A minibinder against a FeoA-like domain

The target, a ferrous iron transporter FeoA-like domain-containing protein from Pleurocapsales: MLVQTNIKELSMGSVATVVGFDKVYGGYIGKLLAKGLTPGTTFTVLNLTLPGSEIAIMLPEKIVKLSKPEVDALCIEEIKEEEV

The starting design, an 89-residue minibinder: DNPNRIPKLVEAFLLETEKDVDKAIKFARNLLKKAKDKKKYRVYVFEGDGDYYPLIKTVPLTEILDALNEVKKGIKDKGLSFIVVIMKN

A model of the two together, with the target as the first chain:
Amino acid sequence: MLVQTNIKELSMGSVATVVGFDKVYGGYIGKLLAKGLTPGTTFTVLNLTLPGSEIAIMLPEKIVKLSKPEVDALCIEEIKEEEV
Amino acid sequence: DNPNRIPKLVEAFLLETEKDVDKAIKFARNLLKKAKDKKKYRVYVFEGDGDYYPLIKTVPLTEILDALNEVKKGIKDKGLSFIVVIMKN
Repeated sequence: MLVQTNIKELSMGSVATVVGFDKVYGGYIGKLLAKGLTPGTTFTVLNLTLPGSEIAIMLPEKIVKLSKPEVDALCIEEIKEEEV
Repeated sequence: DNPNRIPKLVEAFLLETEKDVDKAIKFARNLLKKAKDKKKYRVYVFEGDGDYYPLIKTVPLTEILDALNEVKKGIKDKGLSFIVVIMKN
């Protein structure tokens, strides 16, 4: 499964779906699954004022923070409205 | 009014101090004055710390000030932390 983009390249408020994981960062896949980031899960990118390079994302029932290697391990597809 | 519309992020607040909540209240008051169709908005309140903030309630925009005041009490009285997210459909 191929990734169109990395979360870091998305603007705040972008909506995306988990499509898979990058095996180069395979040691982080278990952490991502434990956080609820399974293929097919939809989330919104939040750019809260946080220290460091952490990214916060909103899932249907929680917000989680992702470390840099977790971000790199996550393969996503952005969801866009056709008229945008 | 479009059920297939992707929800749009209006604003998100990390609320760790009463001062943080006061800023969110200022934003919320202005949004309440400017919003023409308040039913399109949904306010999500998450409580937690560190890397994990479970959703504890969802309220309509008309209740955002009450929700923020409850958050302020949680911070002041119990030392809790919150994230509040405002979405527009």

The site centered on the target's strand from Lys62 to Lys65 and the neighboring hydrophobic side chains of Leu46, Leu48, Met58 and Ile63. The binder's third strand and flanking loops formed backbone hydrogen bonds with target Glu61, Ile63 and Lys65, while its N-terminal loop lay against target Val15 and Ile79 to Glu81. All structures were predicted, and the binding outcomes were calculated from them, not measured. Each candidate was built from and compared with the reference, the best design up to that point.

The first candidate carried p.Asp51Lys, which was predicted to be harmless. Binder Asp51, in a loop, had rested against target Lys65 and shared a backbone hydrogen bond with it. Lysine made no stable contact, but a new backbone bond from binder Ala12 to target Asn47 may have compensated. The starting design remained the reference.

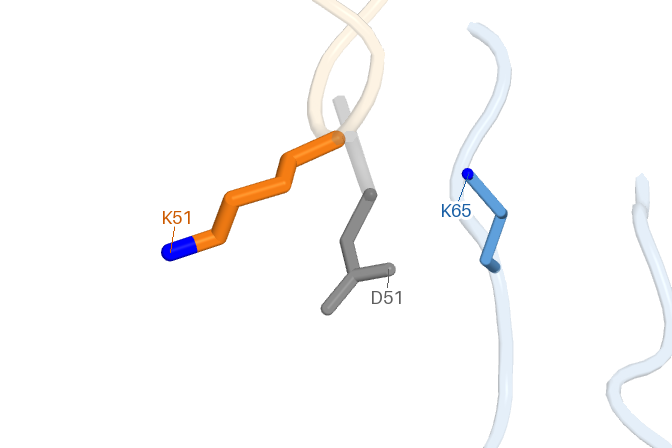
The swap p.Asp51Lys beside target Lys65, with the old side chain in gray, the new one in orange and target residues in blue. Only one of the repeated predictions is pictured each time, with dashes for its possible hydrogen bonds; the text follows the consensus of the predictions, so the two can differ.

For p.Phe46Ile with p.Val85Trp, the predicted effect was strongly negative. In the binder's second strand, Phe46 had covered target Met58, Lys62 and Ile63, and Val85 in the fifth had also met Met58. The candidate could not be placed reliably on the target. Shrinking one side chain and enlarging the other may have spoiled their shared fit.

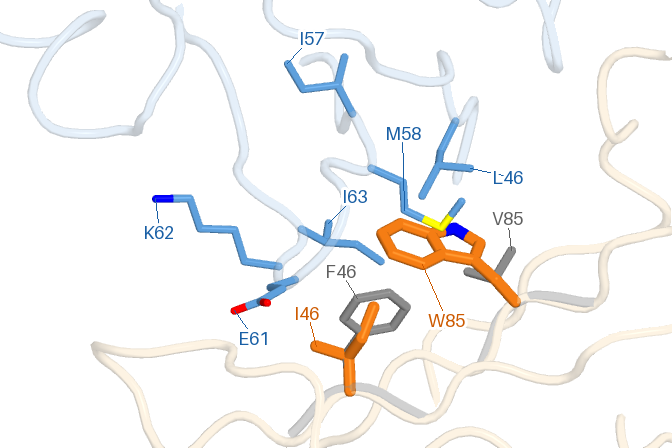
The swaps p.Phe46Ile and p.Val85Trp, laid onto the reference pose, near target Leu46, Met58, Lys62 and Ile63.

Together, p.Leu9Tyr and p.Ala12Met in the first strand were predicted to diminish binding. Tyrosine kept the leucine's contacts with target Met12 and Gly13 but lost Leu46, while methionine touched target Leu46 in place of the alanine's partner, Leu48. Binder Ile83 also left target Leu48, suggesting that the added bulk shifted the packing.

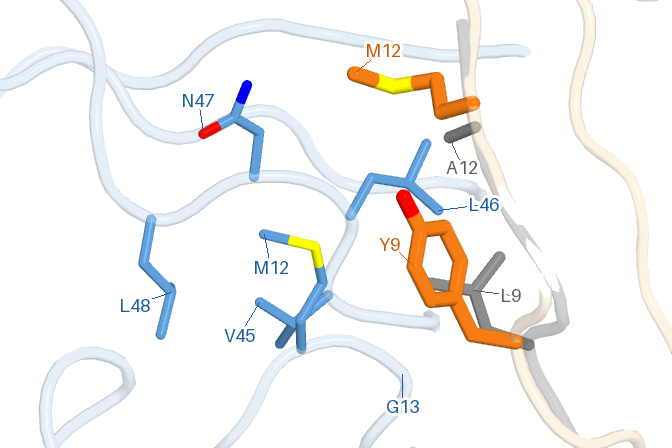
The swaps p.Leu9Tyr and p.Ala12Met near target Met12, Gly13, Leu46 and Leu48.

The swap p.Met87Val had a neutral predicted effect. The shorter side chain, in the fifth strand, no longer reached target Met58, while binder Val85 gained target Leu46. The methionine's contact appeared dispensable.

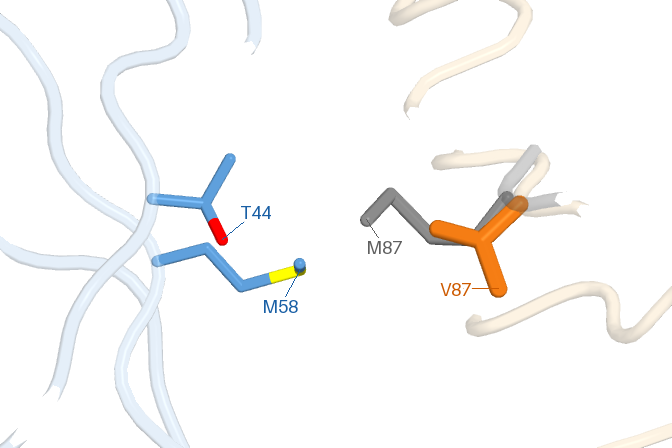
The swap p.Met87Val near target Thr44 and Met58.

On its own, p.Ala12Ile was predicted to be harmful. Isoleucine retained the alanine's contact with target Leu48 and added Met12 and Leu46, so the contacts alone did not explain the result. As with the earlier methionine, a large side chain may have sat poorly where the proteins came close.

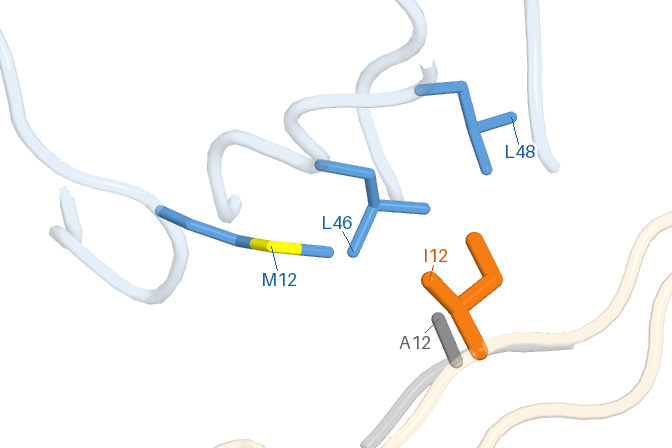
The swap p.Ala12Ile among target Met12, Leu46 and Leu48.

The pair p.Arg5Ala and p.Val85Glu was predicted to diminish binding severely, and no credible binding mode emerged. Alanine could not replace the salt bridge from binder Arg5 to target Glu81, and glutamate put a charge where valine had met target Met58. Burying a carboxylate is usually costly, although the two swaps could not be judged separately.

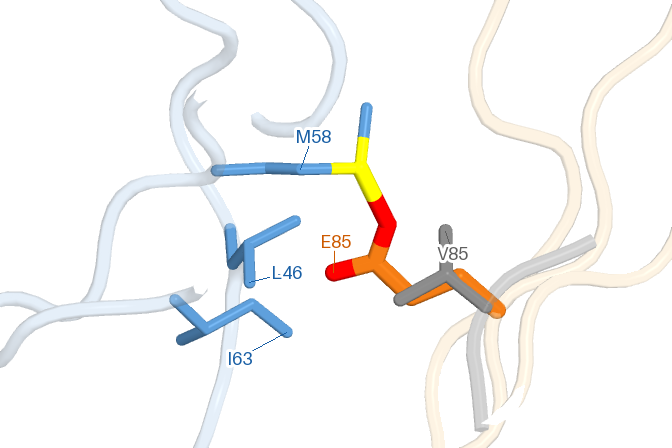
The swap p.Val85Glu near target Leu46, Met58 and Ile63.

With p.Leu9Ser, predicted binding was essentially unchanged. Leucine had lain against target Met12, Gly13 and Leu46, whereas serine only grazed Gly13, Thr44 and Leu46. Binder Val85 picked up target Leu46, perhaps making up part of the loss.

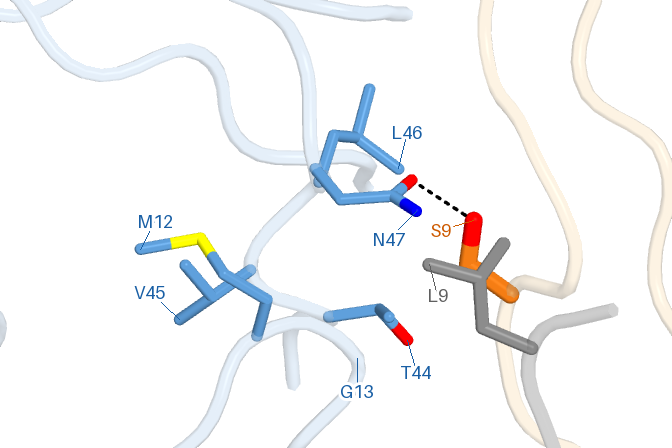
The swap p.Leu9Ser near target Met12, Gly13, Thr44 and Leu46.

Combining p.Phe13Ser and p.Asp51Glu was predicted to be harmless. Binder position 13, in the first strand, only brushed target Leu48 with either side chain. The longer acid at position 51 gave up target Lys65 for a salt bridge with Lys35, apparently an even trade.

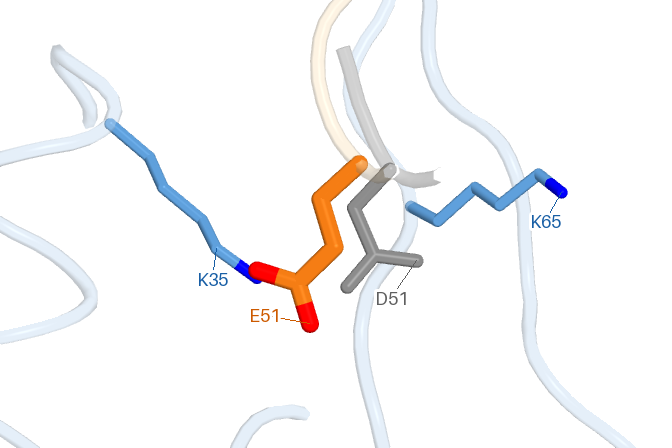
The swap p.Asp51Glu with target Lys35 and Lys65.

The candidate with p.Pro7His and p.Phe13Ile had no appreciable predicted effect. Neither proline nor histidine in the N-terminal loop engaged the target consistently, and isoleucine skimmed target Leu48 as phenylalanine had. Binder Ile6 lost target Val15 and Ile79 while binder Ala12 gained target Leu46, at no evident net cost.

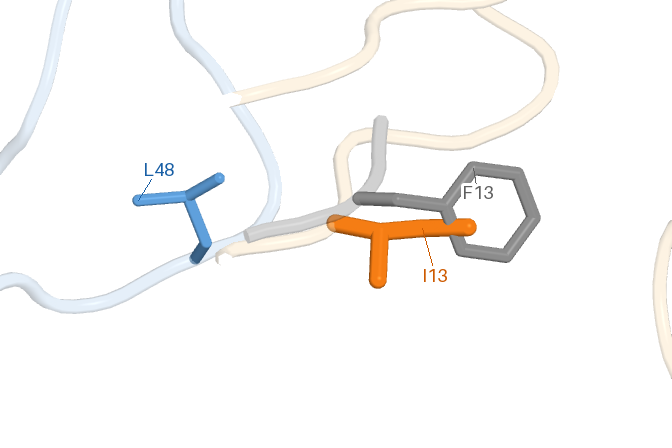
The swap p.Phe13Ile beside target Leu48.

Predicted binding held level with p.Gly50Gln and p.Tyr53Ile. Binder loop position 50 stayed at the fringe of target Lys65. In the third strand, isoleucine preserved both the tyrosine's packing and its backbone hydrogen bond with target Ile63. Such bonds need no particular side chain, and isoleucine suits a strand, which probably explained the tolerance.

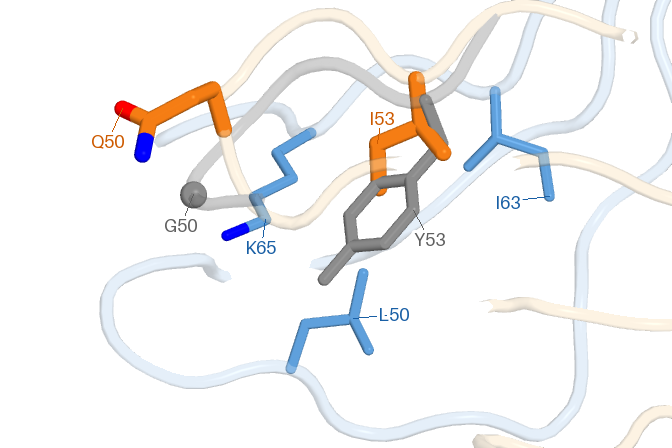
The swaps p.Gly50Gln and p.Tyr53Ile near target Leu50, Ile63 and Lys65.

The swaps p.Phe46Met and p.Val85Asn had a sharply negative predicted effect, leaving the binder's position on the target uncertain. A flexible chain replaced the ring over target Met58, Lys62 and Ile63, and a polar amide replaced the valine against Met58. Either could have weakened this hydrophobic cluster.

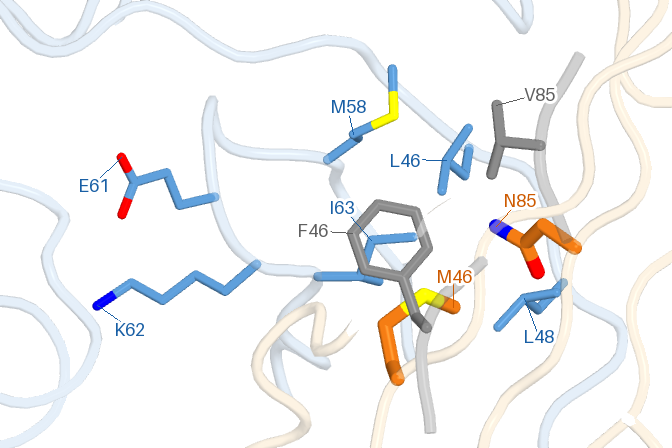
The swaps p.Phe46Met and p.Val85Asn near target Leu46, Met58, Lys62 and Ile63.

Introducing p.Phe13Glu was predicted to be harmless. Glutamate, like phenylalanine, scarcely reached target Leu48, though binder Asp51 lost its backbone bond to target Lys65. Having accepted polar, aliphatic and charged residues, binder position 13 appeared to lie outside the working interface.

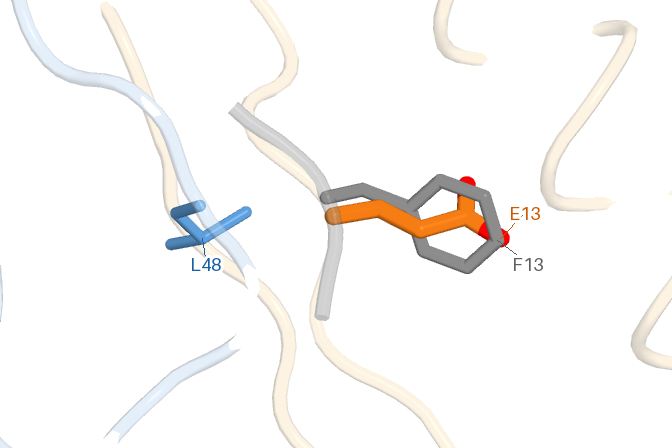
The swap p.Phe13Glu beside target Leu48.

In the third strand, p.Tyr52Ala left predicted binding about where it was. The ring had leaned on target Lys62, whereas alanine merely brushed Ile63, and the backbone bond between binder Asp51 and target Lys65 again lapsed. The tyrosine seemed to contribute little.

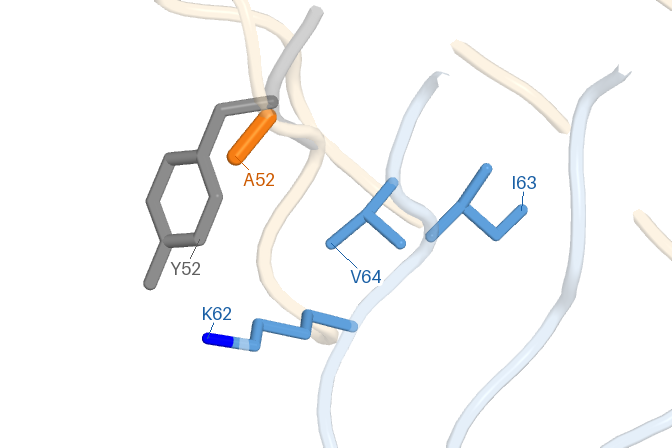
The swap p.Tyr52Ala near target Lys62, Ile63 and Val64.

The first-strand pair p.Glu11Asp and p.Ala12Ser was predicted to boost binding. Binder Glu11 had lacked a regular partner, but aspartate hydrogen-bonded to target Asn47. Serine kept the alanine's contact with target Leu48 and bonded to Asn47 through both backbone and side chain. Short polar groups apparently suited that amide, outweighing the lost backbone bond from binder Asp51 to target Lys65, although neither swap was tested alone. This candidate became the reference.

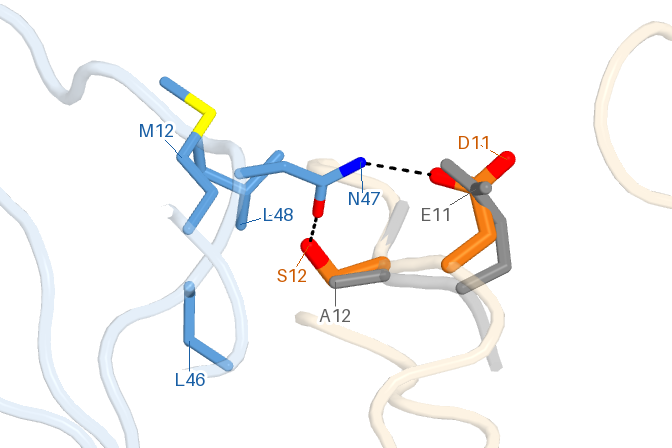
The swaps p.Glu11Asp and p.Ala12Ser near target Leu46, Asn47 and Leu48.

For p.Tyr52Glu, the predicted effect was positive. Glutamate still lay along target Lys62, but it added a salt bridge to that lysine and touched Val64. Binder Asp51 moved its own salt bridge from target Lys65 to Lys35 and regained its backbone bond to Lys65. Charge pairing probably supplied what neither tyrosine nor alanine could. The swap was carried forward, making this the new reference.

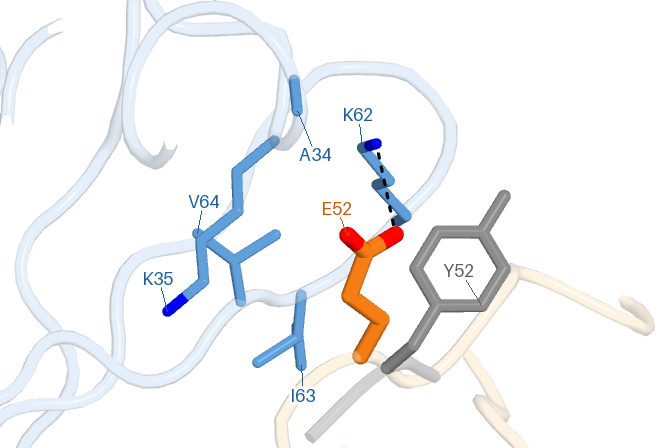
The swap p.Tyr52Glu near target Lys35, Lys62 and Val64.

A candidate bearing p.Phe46His and p.Glu52Asp was predicted to diminish binding. Histidine kept the phenylalanine's contacts with target Met58, Lys62 and Ile63, albeit with a more polar ring. Aspartate lost the salt bridge to target Lys62, and binder Asp51 lost its bonds to target Lys35 and the Lys65 backbone. Either swap could have been responsible.

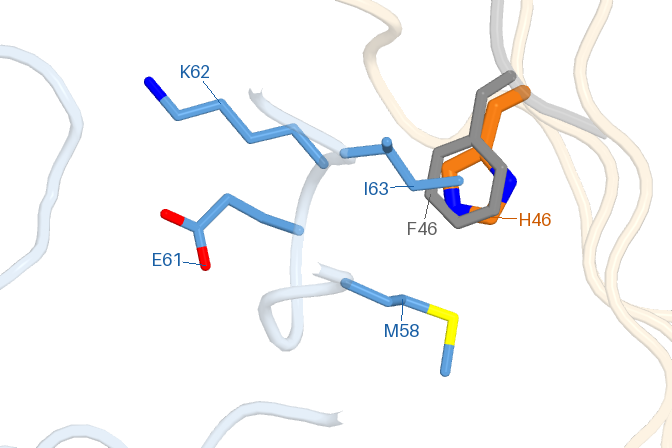
The swap p.Phe46His against target Met58, Lys62 and Ile63.

The single swap p.Phe46Trp was predicted to be harmful. Tryptophan met the same target residues as phenylalanine, plus Glu61, but binder Asp51 parted from target Lys35 and binder Tyr53 from target Lys65. The larger ring may have nudged the neighboring strand out of position.

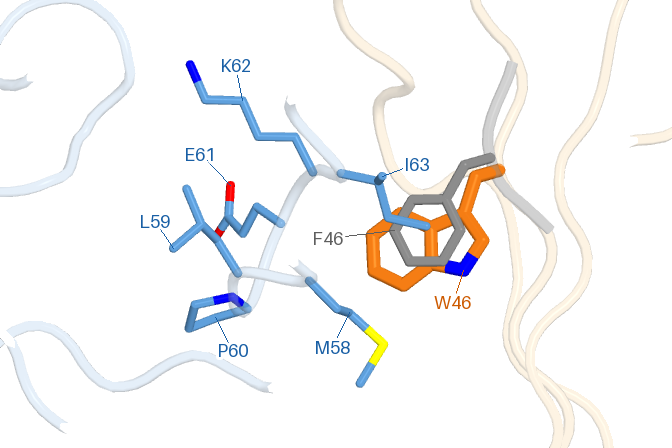
The swap p.Phe46Trp near target Met58, Glu61, Lys62 and Ile63.

Taken alone, p.Glu52Asp had a negative predicted effect. Aspartate only grazed target Ile63 and Val64, and both the bridge to target Lys62 and the one from binder Asp51 to target Lys35 disappeared. The charge was unchanged, so the shorter reach was the likely cause. This swap could also have accounted for the decline when it accompanied p.Phe46His.

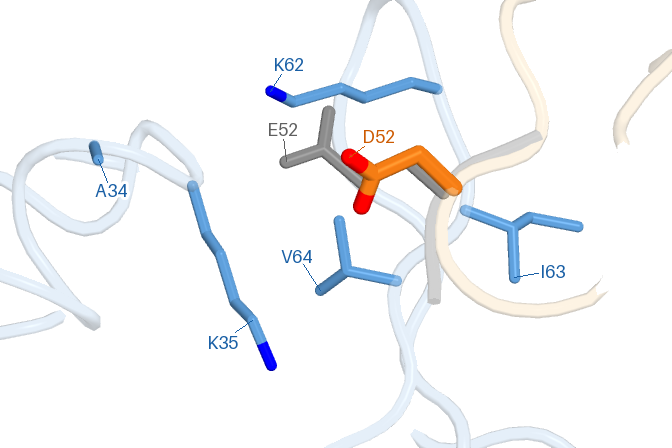
The swap p.Glu52Asp near target Lys35, Lys62, Ile63 and Val64.

The swaps p.Arg5Lys and p.Asp51Ser were predicted to diminish binding. Binder Arg5 by then hardly touched target Glu81, and lysine did likewise. Serine removed a like-charge approach to target Glu54 but gave up the salt bridge with Lys35 and the backbone bond with Lys65. The contacts pointed to binder position 51, though that swap was not isolated.

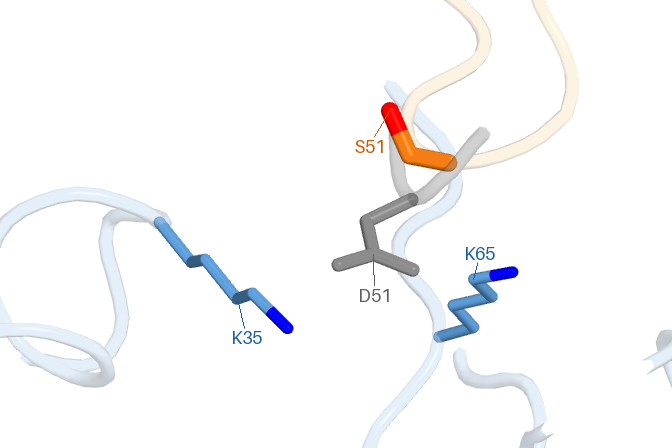
The swap p.Asp51Ser with target Lys35 and Lys65.

The best design overall carried p.Glu11Asp, p.Ala12Ser and p.Tyr52Glu. It had a confidently modelled interface and was predicted to bind far better than the starting design.

Its sequence: DNPNRIPKLVDSFLLETEKDVDKAIKFARNLLKKAKDKKKYRVYVFEGDGDEYPLIKTVPLTEILDALNEVKKGIKDKGLSFIVVIMKN

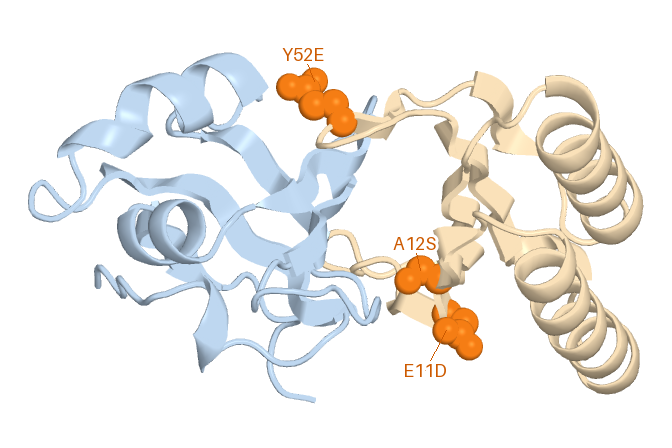
The final complex, with the target in pale blue, the binder in pale orange and the side chains changed from the start as orange spheres.

The predictions favored a hydrophobic center with polar partners at its edges. Binder Phe46 and Val85 covered target Met58, binder Ile83 met target Leu48 and Ile63, and binder positions 51, 53 and 55 supplied backbone bonds to target Lys65, Ile63 and Glu61. At the edges, the preferred residues were Asp11 and Ser12, short hydrogen-bonding partners for target Asn47, and Glu52, an acid long enough to reach target Lys62. With that glutamate present, binder Asp51 paired with target Lys35 and seemed worth keeping. Binder positions 7, 13, 50 and 87 tolerated the swaps tried, as did position 9 with serine and position 53 with isoleucine.

The predictions argued against bulk at binder position 12, tryptophan at 46 and aspartate in place of glutamate at 52. Every candidate that replaced Val85 lost a reliable binding mode, always alongside another swap, so a compact hydrophobic residue there remained the safest choice.